Scientist: The target is a phycobilisome protein from Gloeothece, possibly just one domain of it: MLTQLSNLGLETDGRYASATELQFLKDYLETTEMRIKGYKKIRDQESEILNQLDEYKHNWKEDACHIGERDITERTHYDMIMHLRHSAASMLIGDLDRIREGMLIWFQTIARSFGFQKQAGITFYLLQDVIKLYMTPEEVDLILPTIQLCQVVVGS

The starting design is an 85-residue minibinder: DDDDDDDFDSVYLRKIVRNAAIAARHLKKEAKKKNKKERKKVKKEIKKLIKLFLFAVEAIIRWNGGSSSFKRDILVEFLKYLKKI

Predicted structure:
């Protein structure tokens, strides 16, 4: 949404946008209450979501908690705080470009350098199921594209 | 201390404020072409926009560790201004 607004500003220099050109903004605004409800659930239940994610990872059929001998559970937990907060902001604004360019590309480089792409992929995959415990299907639909982007960019 | 606050979150906050102003301007201009009922609908759309962007600001500032209180205050005052227009 922010990228679309920026492009609209450049394209309409010296004129006002048509109703057709504003339709994306109106469509976005129809989801206002859903986005705010979803955000508040993430904000108010951040610790519960992340602790539940740690439980899902420990019970997962593949080891997502180690790089070789090194236990990365605590480091991953703190990394996921950052990802969850940025994903919530991305959902509120409807803007995937900011999280991709400002965080995920950088974090992809780190994951490849230290060799935890598989563990990150599993973590973001499980997060998609964990958030369903805390949000309605309609709210999940608003944030799921962001979490799926995280999985693709950082995972494999 | 010697540079402006150009960290990633400050850049993003400025983008949010700029794009909120752009959106509000376009919605208000469209409203001038409409009857009273449609202008009232556009007012509701602008209120939704401001509310969404204020929550986005909250998300960034609250989770950024609190060092951005000055940026938060400026952004909140700007968004209050947008609500008035």
């Amino acid at each position: 949404m922010l990228t679309q607004l920026s492009n609209l500003g450049l394209e309409t220099d010296g004129r006002y946008a048509s109703a057709t050109e504003l339709q994306f903004l109106k469509d976005y605004l129809e989801t206002t209450e859903m986005r705010i409800k979803g955000y508040k659930k993430i904000r108010d239940q951040e610790s519960e979501i992340l602790n539940q994610l740690d439980e899902y990872k420990h019970n997962w059929k593949e080891d997502a908690c180690h790089i070789g001998e090194r236990d990365i559970t605590e480091r991953t937990h703190y990394d996921m705080i950052m990802h969850l907060r940025h994903s919530a902001a991305s959902m509120l604004i409807g803007d995937l470009d900011r999280i991709r360019e400002g965080m995920l590309i950088w974090f992809q480089t780190i994951a490849r350098s230290f060799g935890f792409q598989k563990q990150a992929g599993i973590t973001f995959y499980l997060l998609q199921d964990v958030i369903k415990l805390y949000m309605t299907p309609e709210e999940v639909d608003l944030i799921l594209p962001t979490i799926q982007l995280c999985q693709v960019v950082v995972g494999s | 201390d010697d540079d402006d606050d150009d960290d990633f979150d400050s850049v993003y906050l400025r983008k949010i404020v700029r794009n909120a102003a752009i959106a509000a301007r376009h919605l208000k201009k469209e409203a001038k072409k409409k009857n009273k009922k449609e202008r009232k609908k556009v007012k509701k759309e602008i209120k939704k926009l401001i509310k969404l962007f204020l929550f986005a600001v909250e998300a960034i500032i609250r989770w950024n560790g609190g060092s951005s209180s000055f940026k938060r205050d400026i952004l909140v005052e700007f968004l209050k201004y947008l609500k008035k227009i």

Where does it sit?

Colleague: Its helix 1 runs past target L2, L5, Y16 and L22. Helix 2 lies against target L29, I36, Y39 and I93, with R43 and R85 near its far end. All structures and binding effects here are computed, with nothing measured.

Scientist: The first step changes the binder's I to N at position 16, N to L at 19 and R to W at 62. How does it fare?

Colleague: It scores above the start and becomes the baseline. In helix 1, N16 moves from target I93 to L2, and L19 gives up hydrogen bonds to S6 but still packs there. In helix 2, R62 met only the like-charged target R43, whereas W62 also reaches Y39, R85 and A88. That broad ring plausibly helps, though the mutations share the credit.

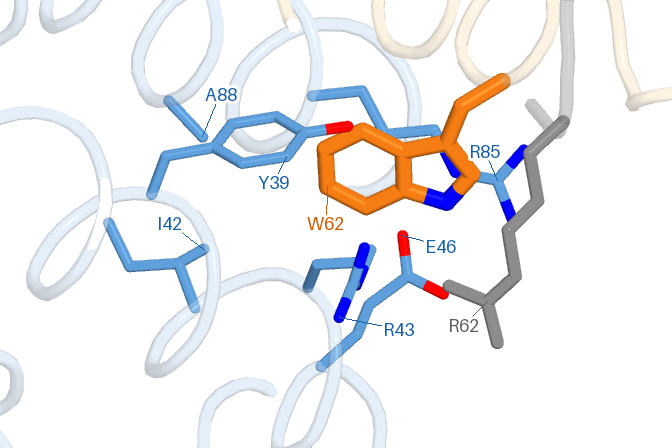
R to W at 62 near target Y39, R43 and R85, with the old side chain gray, the new one orange and target residues blue. Dashes in these pictures mark polar contacts in a single prediction; some don't hold up in repeat predictions, and the text doesn't count them.

Scientist: What about Y to L at 12 and H to S at 26?

Colleague: That is expected to be a much weaker binder. Y12 touches target L2 and R98 and hydrogen-bonds to D95, while leucine keeps only R98. Little S26 loses the hydrogen bonds to target T12 and the A17 backbone.

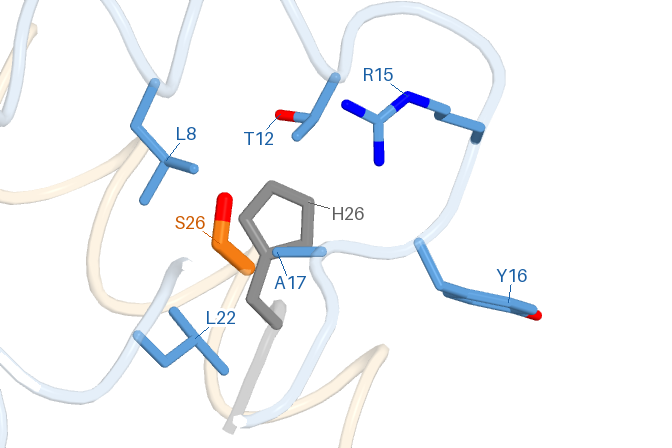
H to S at 26 near target T12, Y16 and A17.

Scientist: Next, R to E at 25, L to V at 49 and E to N at 58?

Colleague: It scores far below the baseline, with no reliable placement on the target. Neutral N58 cannot keep the salt bridge to target R43, and valine may fall short of L29, but both explanations are inferences.

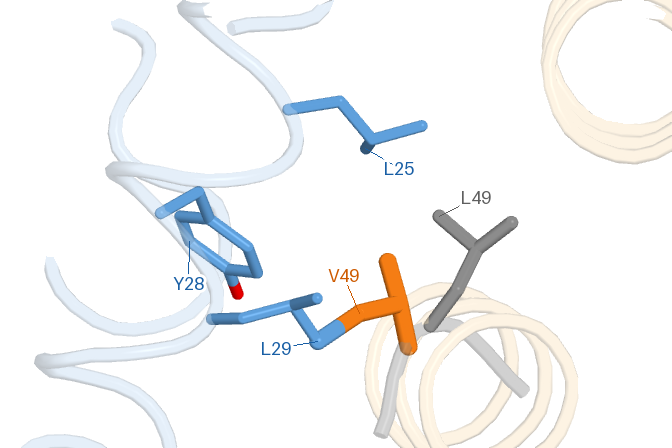
L to V at 49 near target L25, Y28 and L29.

Scientist: And F to V at 8, K to Y at 51 and A to G at 59?

Colleague: This one scores below the baseline. V8 loses target R98, and Y51 only grazes I36. G59 gains a backbone hydrogen bond to target Y39 but lacks the methyl that packed against Y39 and A89.

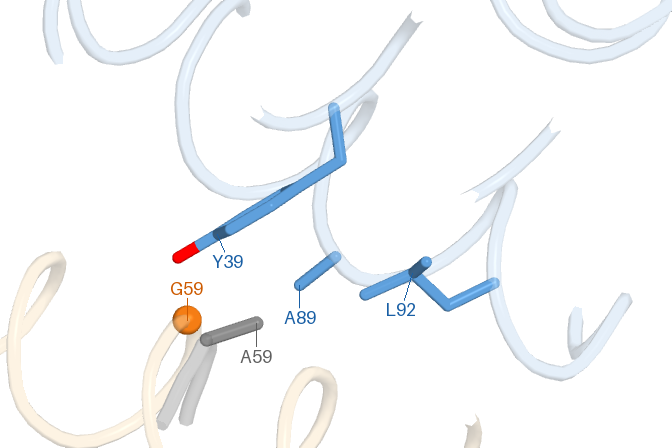
A to G at 59 near target Y39, A89 and L92.

Scientist: How about Y to V at 12, K to N at 15 and K to R at 48?

Colleague: A much weaker binder is expected. R48 keeps target L29 and T32, and K15 had little contact to lose. Suspicion falls on V12, which loses all the tyrosine's contacts.

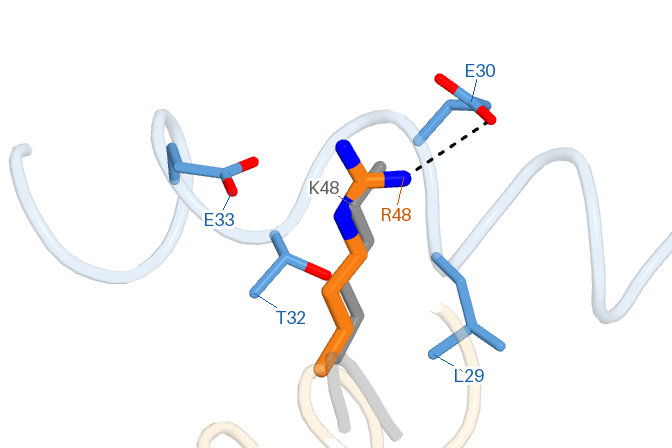
K to R at 48 near target L29 and T32.

Scientist: Then A to L at 23, E to G at 30 and L to K at 52?

Colleague: The variant scores far below the baseline and has no dependable pose. L52 nestles among target Y28, T32, I36 and L92, a largely nonpolar patch that probably resists a charge. Glycine may also loosen helix 1.

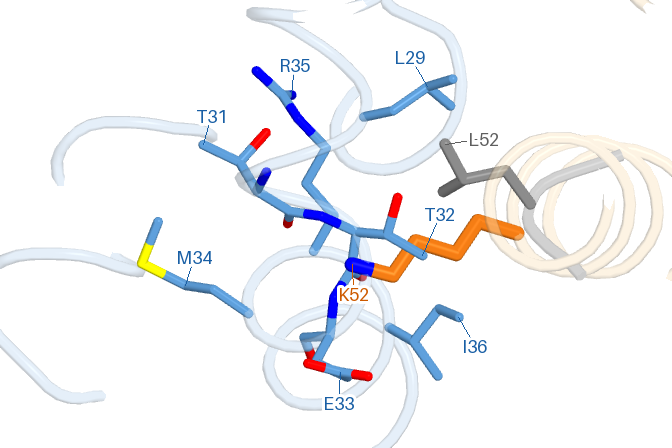
L to K at 52, overlaid on the earlier design's pose, near target T32, R35 and I36.

Scientist: What happens with E to Y at 30, F to L at 53 and A to G at 59?

Colleague: It is expected to be a weaker binder. Y30 touches the same target residues as before, A19 and L22. However, L53 loses the ring's contacts with target M1, L2 and I93, and G59 hardly meets Y39.

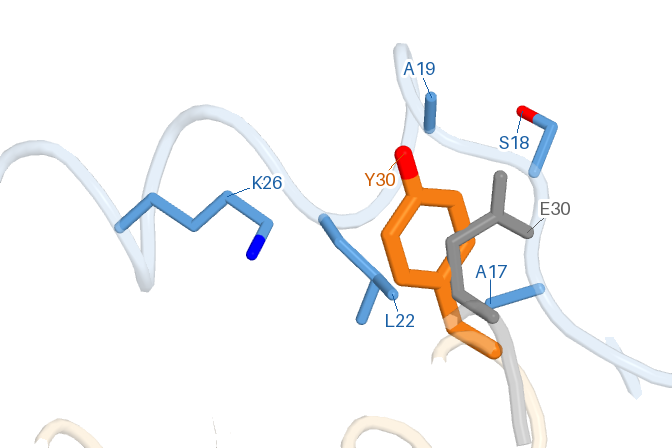
E to Y at 30 near target A19 and L22.

Scientist: Take L to Q at 49, K to R at 51 and L to Q at 52.

Colleague: That scores far below the baseline, and its position is uncertain. Polar amides replace leucines that covered target Y28, L29 and I36, likely a poor match for that greasy surface.

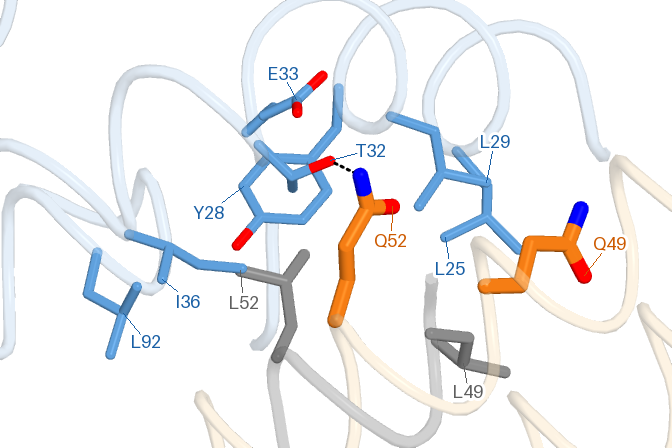
L to Q at 49 and 52 near target Y28, L29 and I36.

Scientist: And K to E at 48, F to N at 53 and A to G at 59?

Colleague: Expect a much weaker binder. E48 loses target L29, N53 finds no lasting partner, and G59 only brushes Y39. Nonpolar packing thins along helix 2, which may explain the drop.

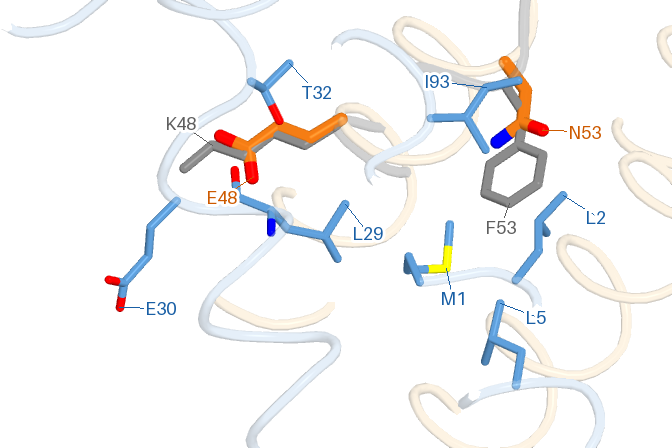
K to E at 48 and F to N at 53 near target L2, L29 and I93.

Scientist: How do H to D at 26, W to E at 63 and F to L at 70 do?

Colleague: Together they score above the baseline and are carried forward. D26 keeps the hydrogen bond to the target's A17 backbone. W63 simply packed against target H86 and A89, whereas E63 hydrogen-bonds to H86 and forms a salt bridge with R98. An acid plausibly suits that basic patch. Position 70, in helix 3, has no steady target contact either way.

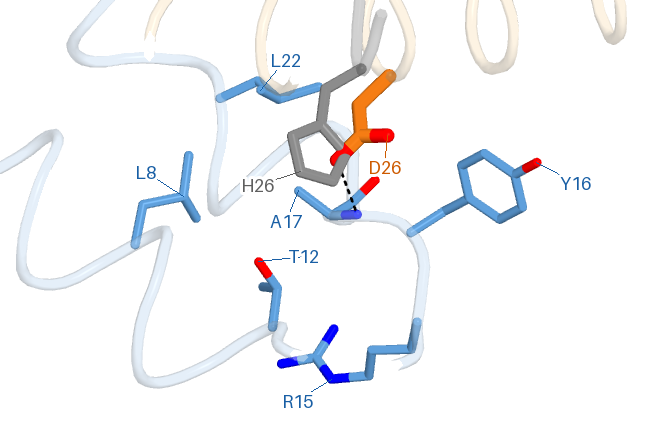
H to D at 26 near target Y16, A17 and L22.

Scientist: From there, N to D at 16, K to L at 51 and E to S at 63?

Colleague: It scores below the new baseline. Positions 16 and 51 keep their partners, but S63 loses the salt bridge to target R98 and the hydrogen bond to H86, the likeliest cost.

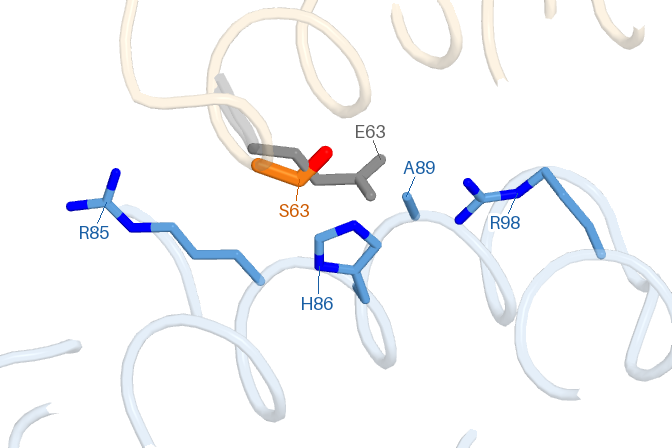
E to S at 63 near target R85, H86 and R98.

Scientist: What of D to L at 26, L to Y at 49 and A to S at 56?

Colleague: The combination scores about level, so the baseline stays. L26 trades the target A17 hydrogen bond for packing against L8 and T12. Y49 adds target L5 and L25, and S56 still meets I93. Gains and losses may cancel.

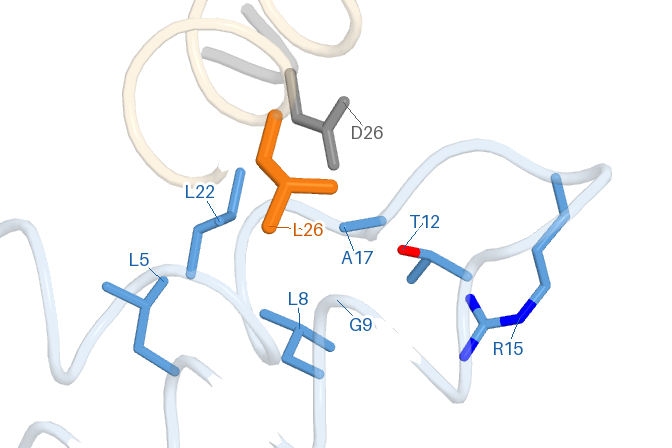
D to L at 26 near target L8, T12 and L22.

Scientist: Now L to G at 52 and E to Y at 58?

Colleague: This is expected to be a much weaker binder, with no trustworthy pose. Glycine removes the side chain lying against target Y28, T32 and I36, and tyrosine removes the charge paired with R43. Either could be responsible.

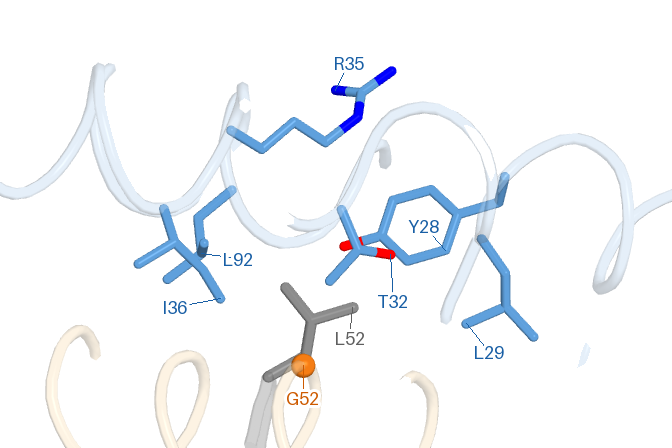
L to G at 52 near target Y28, T32 and I36.

Scientist: And N to S at 16, E to N at 30 and E to K at 63?

Colleague: It scores below the baseline. S16 still touches target L2, and N30 gains a hydrogen bond to the A17 backbone. But K63 puts a positive charge beside target R98, presumably turning attraction into repulsion.

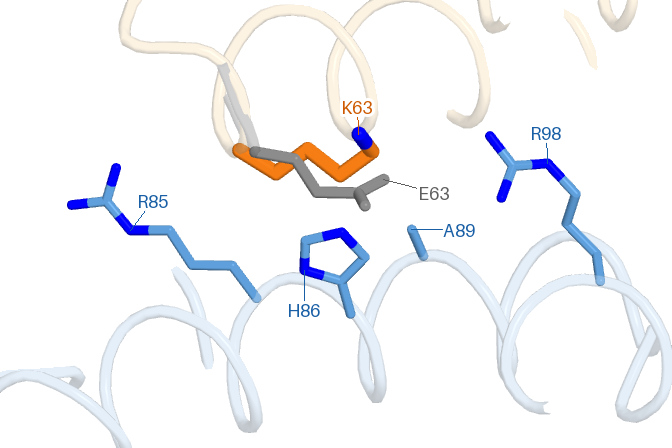
E to K at 63 near target R85, H86 and R98.

Scientist: How about K to H at 29, K to L at 48 and D to K at 73?

Colleague: It scores on a par with the baseline and is not kept. H29 stays on target Y16, L48 adds E33 to its neighbors L29 and T32, and position 73 remains off the interface.

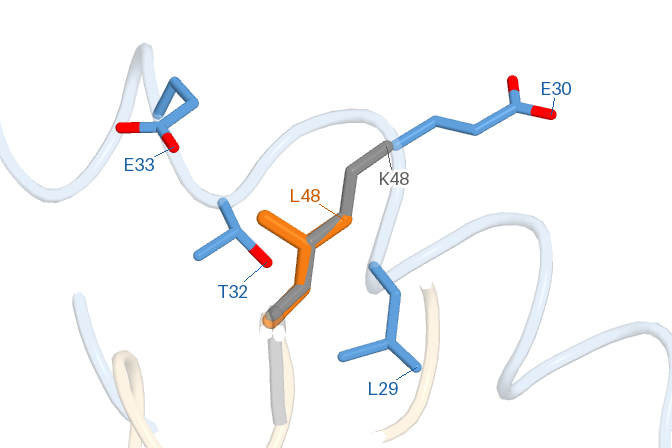
K to L at 48 near target L29, T32 and E33.

Scientist: Next, I to E at 60 and E to H at 63?

Colleague: The pair scores far below the baseline. E60 takes over the salt bridge to target R98, while H63 touches only R85, and binder Y12 loses its hydrogen bond to target D95. An acid at 60 apparently cannot substitute for this arrangement.

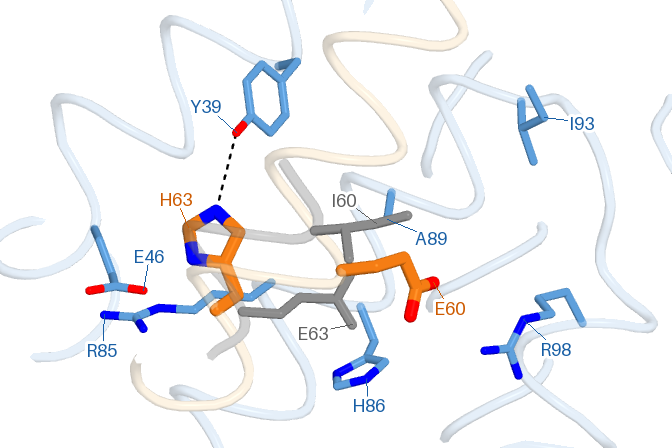
I to E at 60 and E to H at 63 near target R85, H86 and R98.

Scientist: What about A to R at 23, E to D at 30 and E to D at 45?

Colleague: A weaker binder is expected. R23 gains packing and a hydrogen bond to target T12, though it brings charge among L5, L8, L22 and L25. D30 loses most of its contact, and D45 remains near the like-charged target E30. The contacts don't single out a cause.

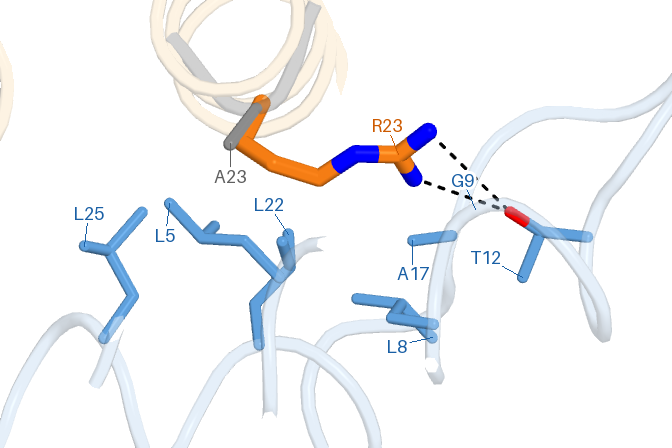
A to R at 23 near target L5, T12 and L25.

Scientist: And K to L at 48 with E to D at 58?

Colleague: That is expected to be a stronger binder, and both mutations are kept. L48 lies against target L29, T32 and E33. The shorter D58 holds the salt bridge to target R43 and hydrogen-bonds to Y39. Since L48 brought no gain with other partners, D58 may matter, but neither is tested alone.

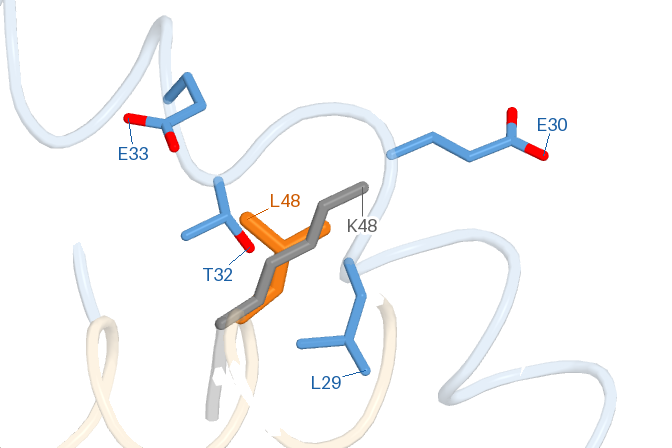
K to L at 48 beside target L29, T32 and E33.

Scientist: Which design is best overall?

Colleague: That last one, which scores far above the start and has a confidently predicted interface. It carries N16, L19, D26, L48, D58, W62, E63 and L70: DDDDDDDFDSVYLRKNVRLAAIAARDLKKEAKKKNKKERKKVKKEIKLLIKLFLFAVDAIIWENGGSSSLKRDILVEFLKYLKKI

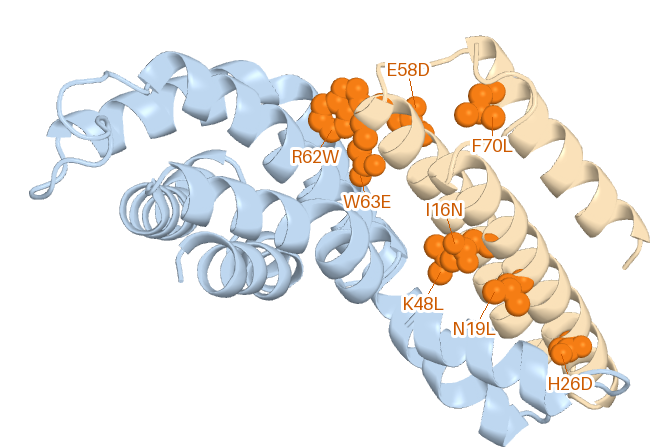
The final complex, with the target pale blue, the binder pale orange and side chains that differ from the start as orange spheres.

Scientist: So what does this target want?

Colleague: The predictions favor a nonpolar face on binder helix 2: L52 against target Y28 and T32, a large hydrophobic residue at 49, F53 by L2 and I93, and A59 and W62 beside Y39. They favor acids at binder 58 and 63, facing target R43 and R98. On helix 1, they favor Y12 bonding to target D95, while position 26 appears more flexible. They disfavor shrinking binder 12 or 53, polar residues at 52, glycine at 52 or 59, and losing either acid. Because the mutations come in groups, each preference remains an inference.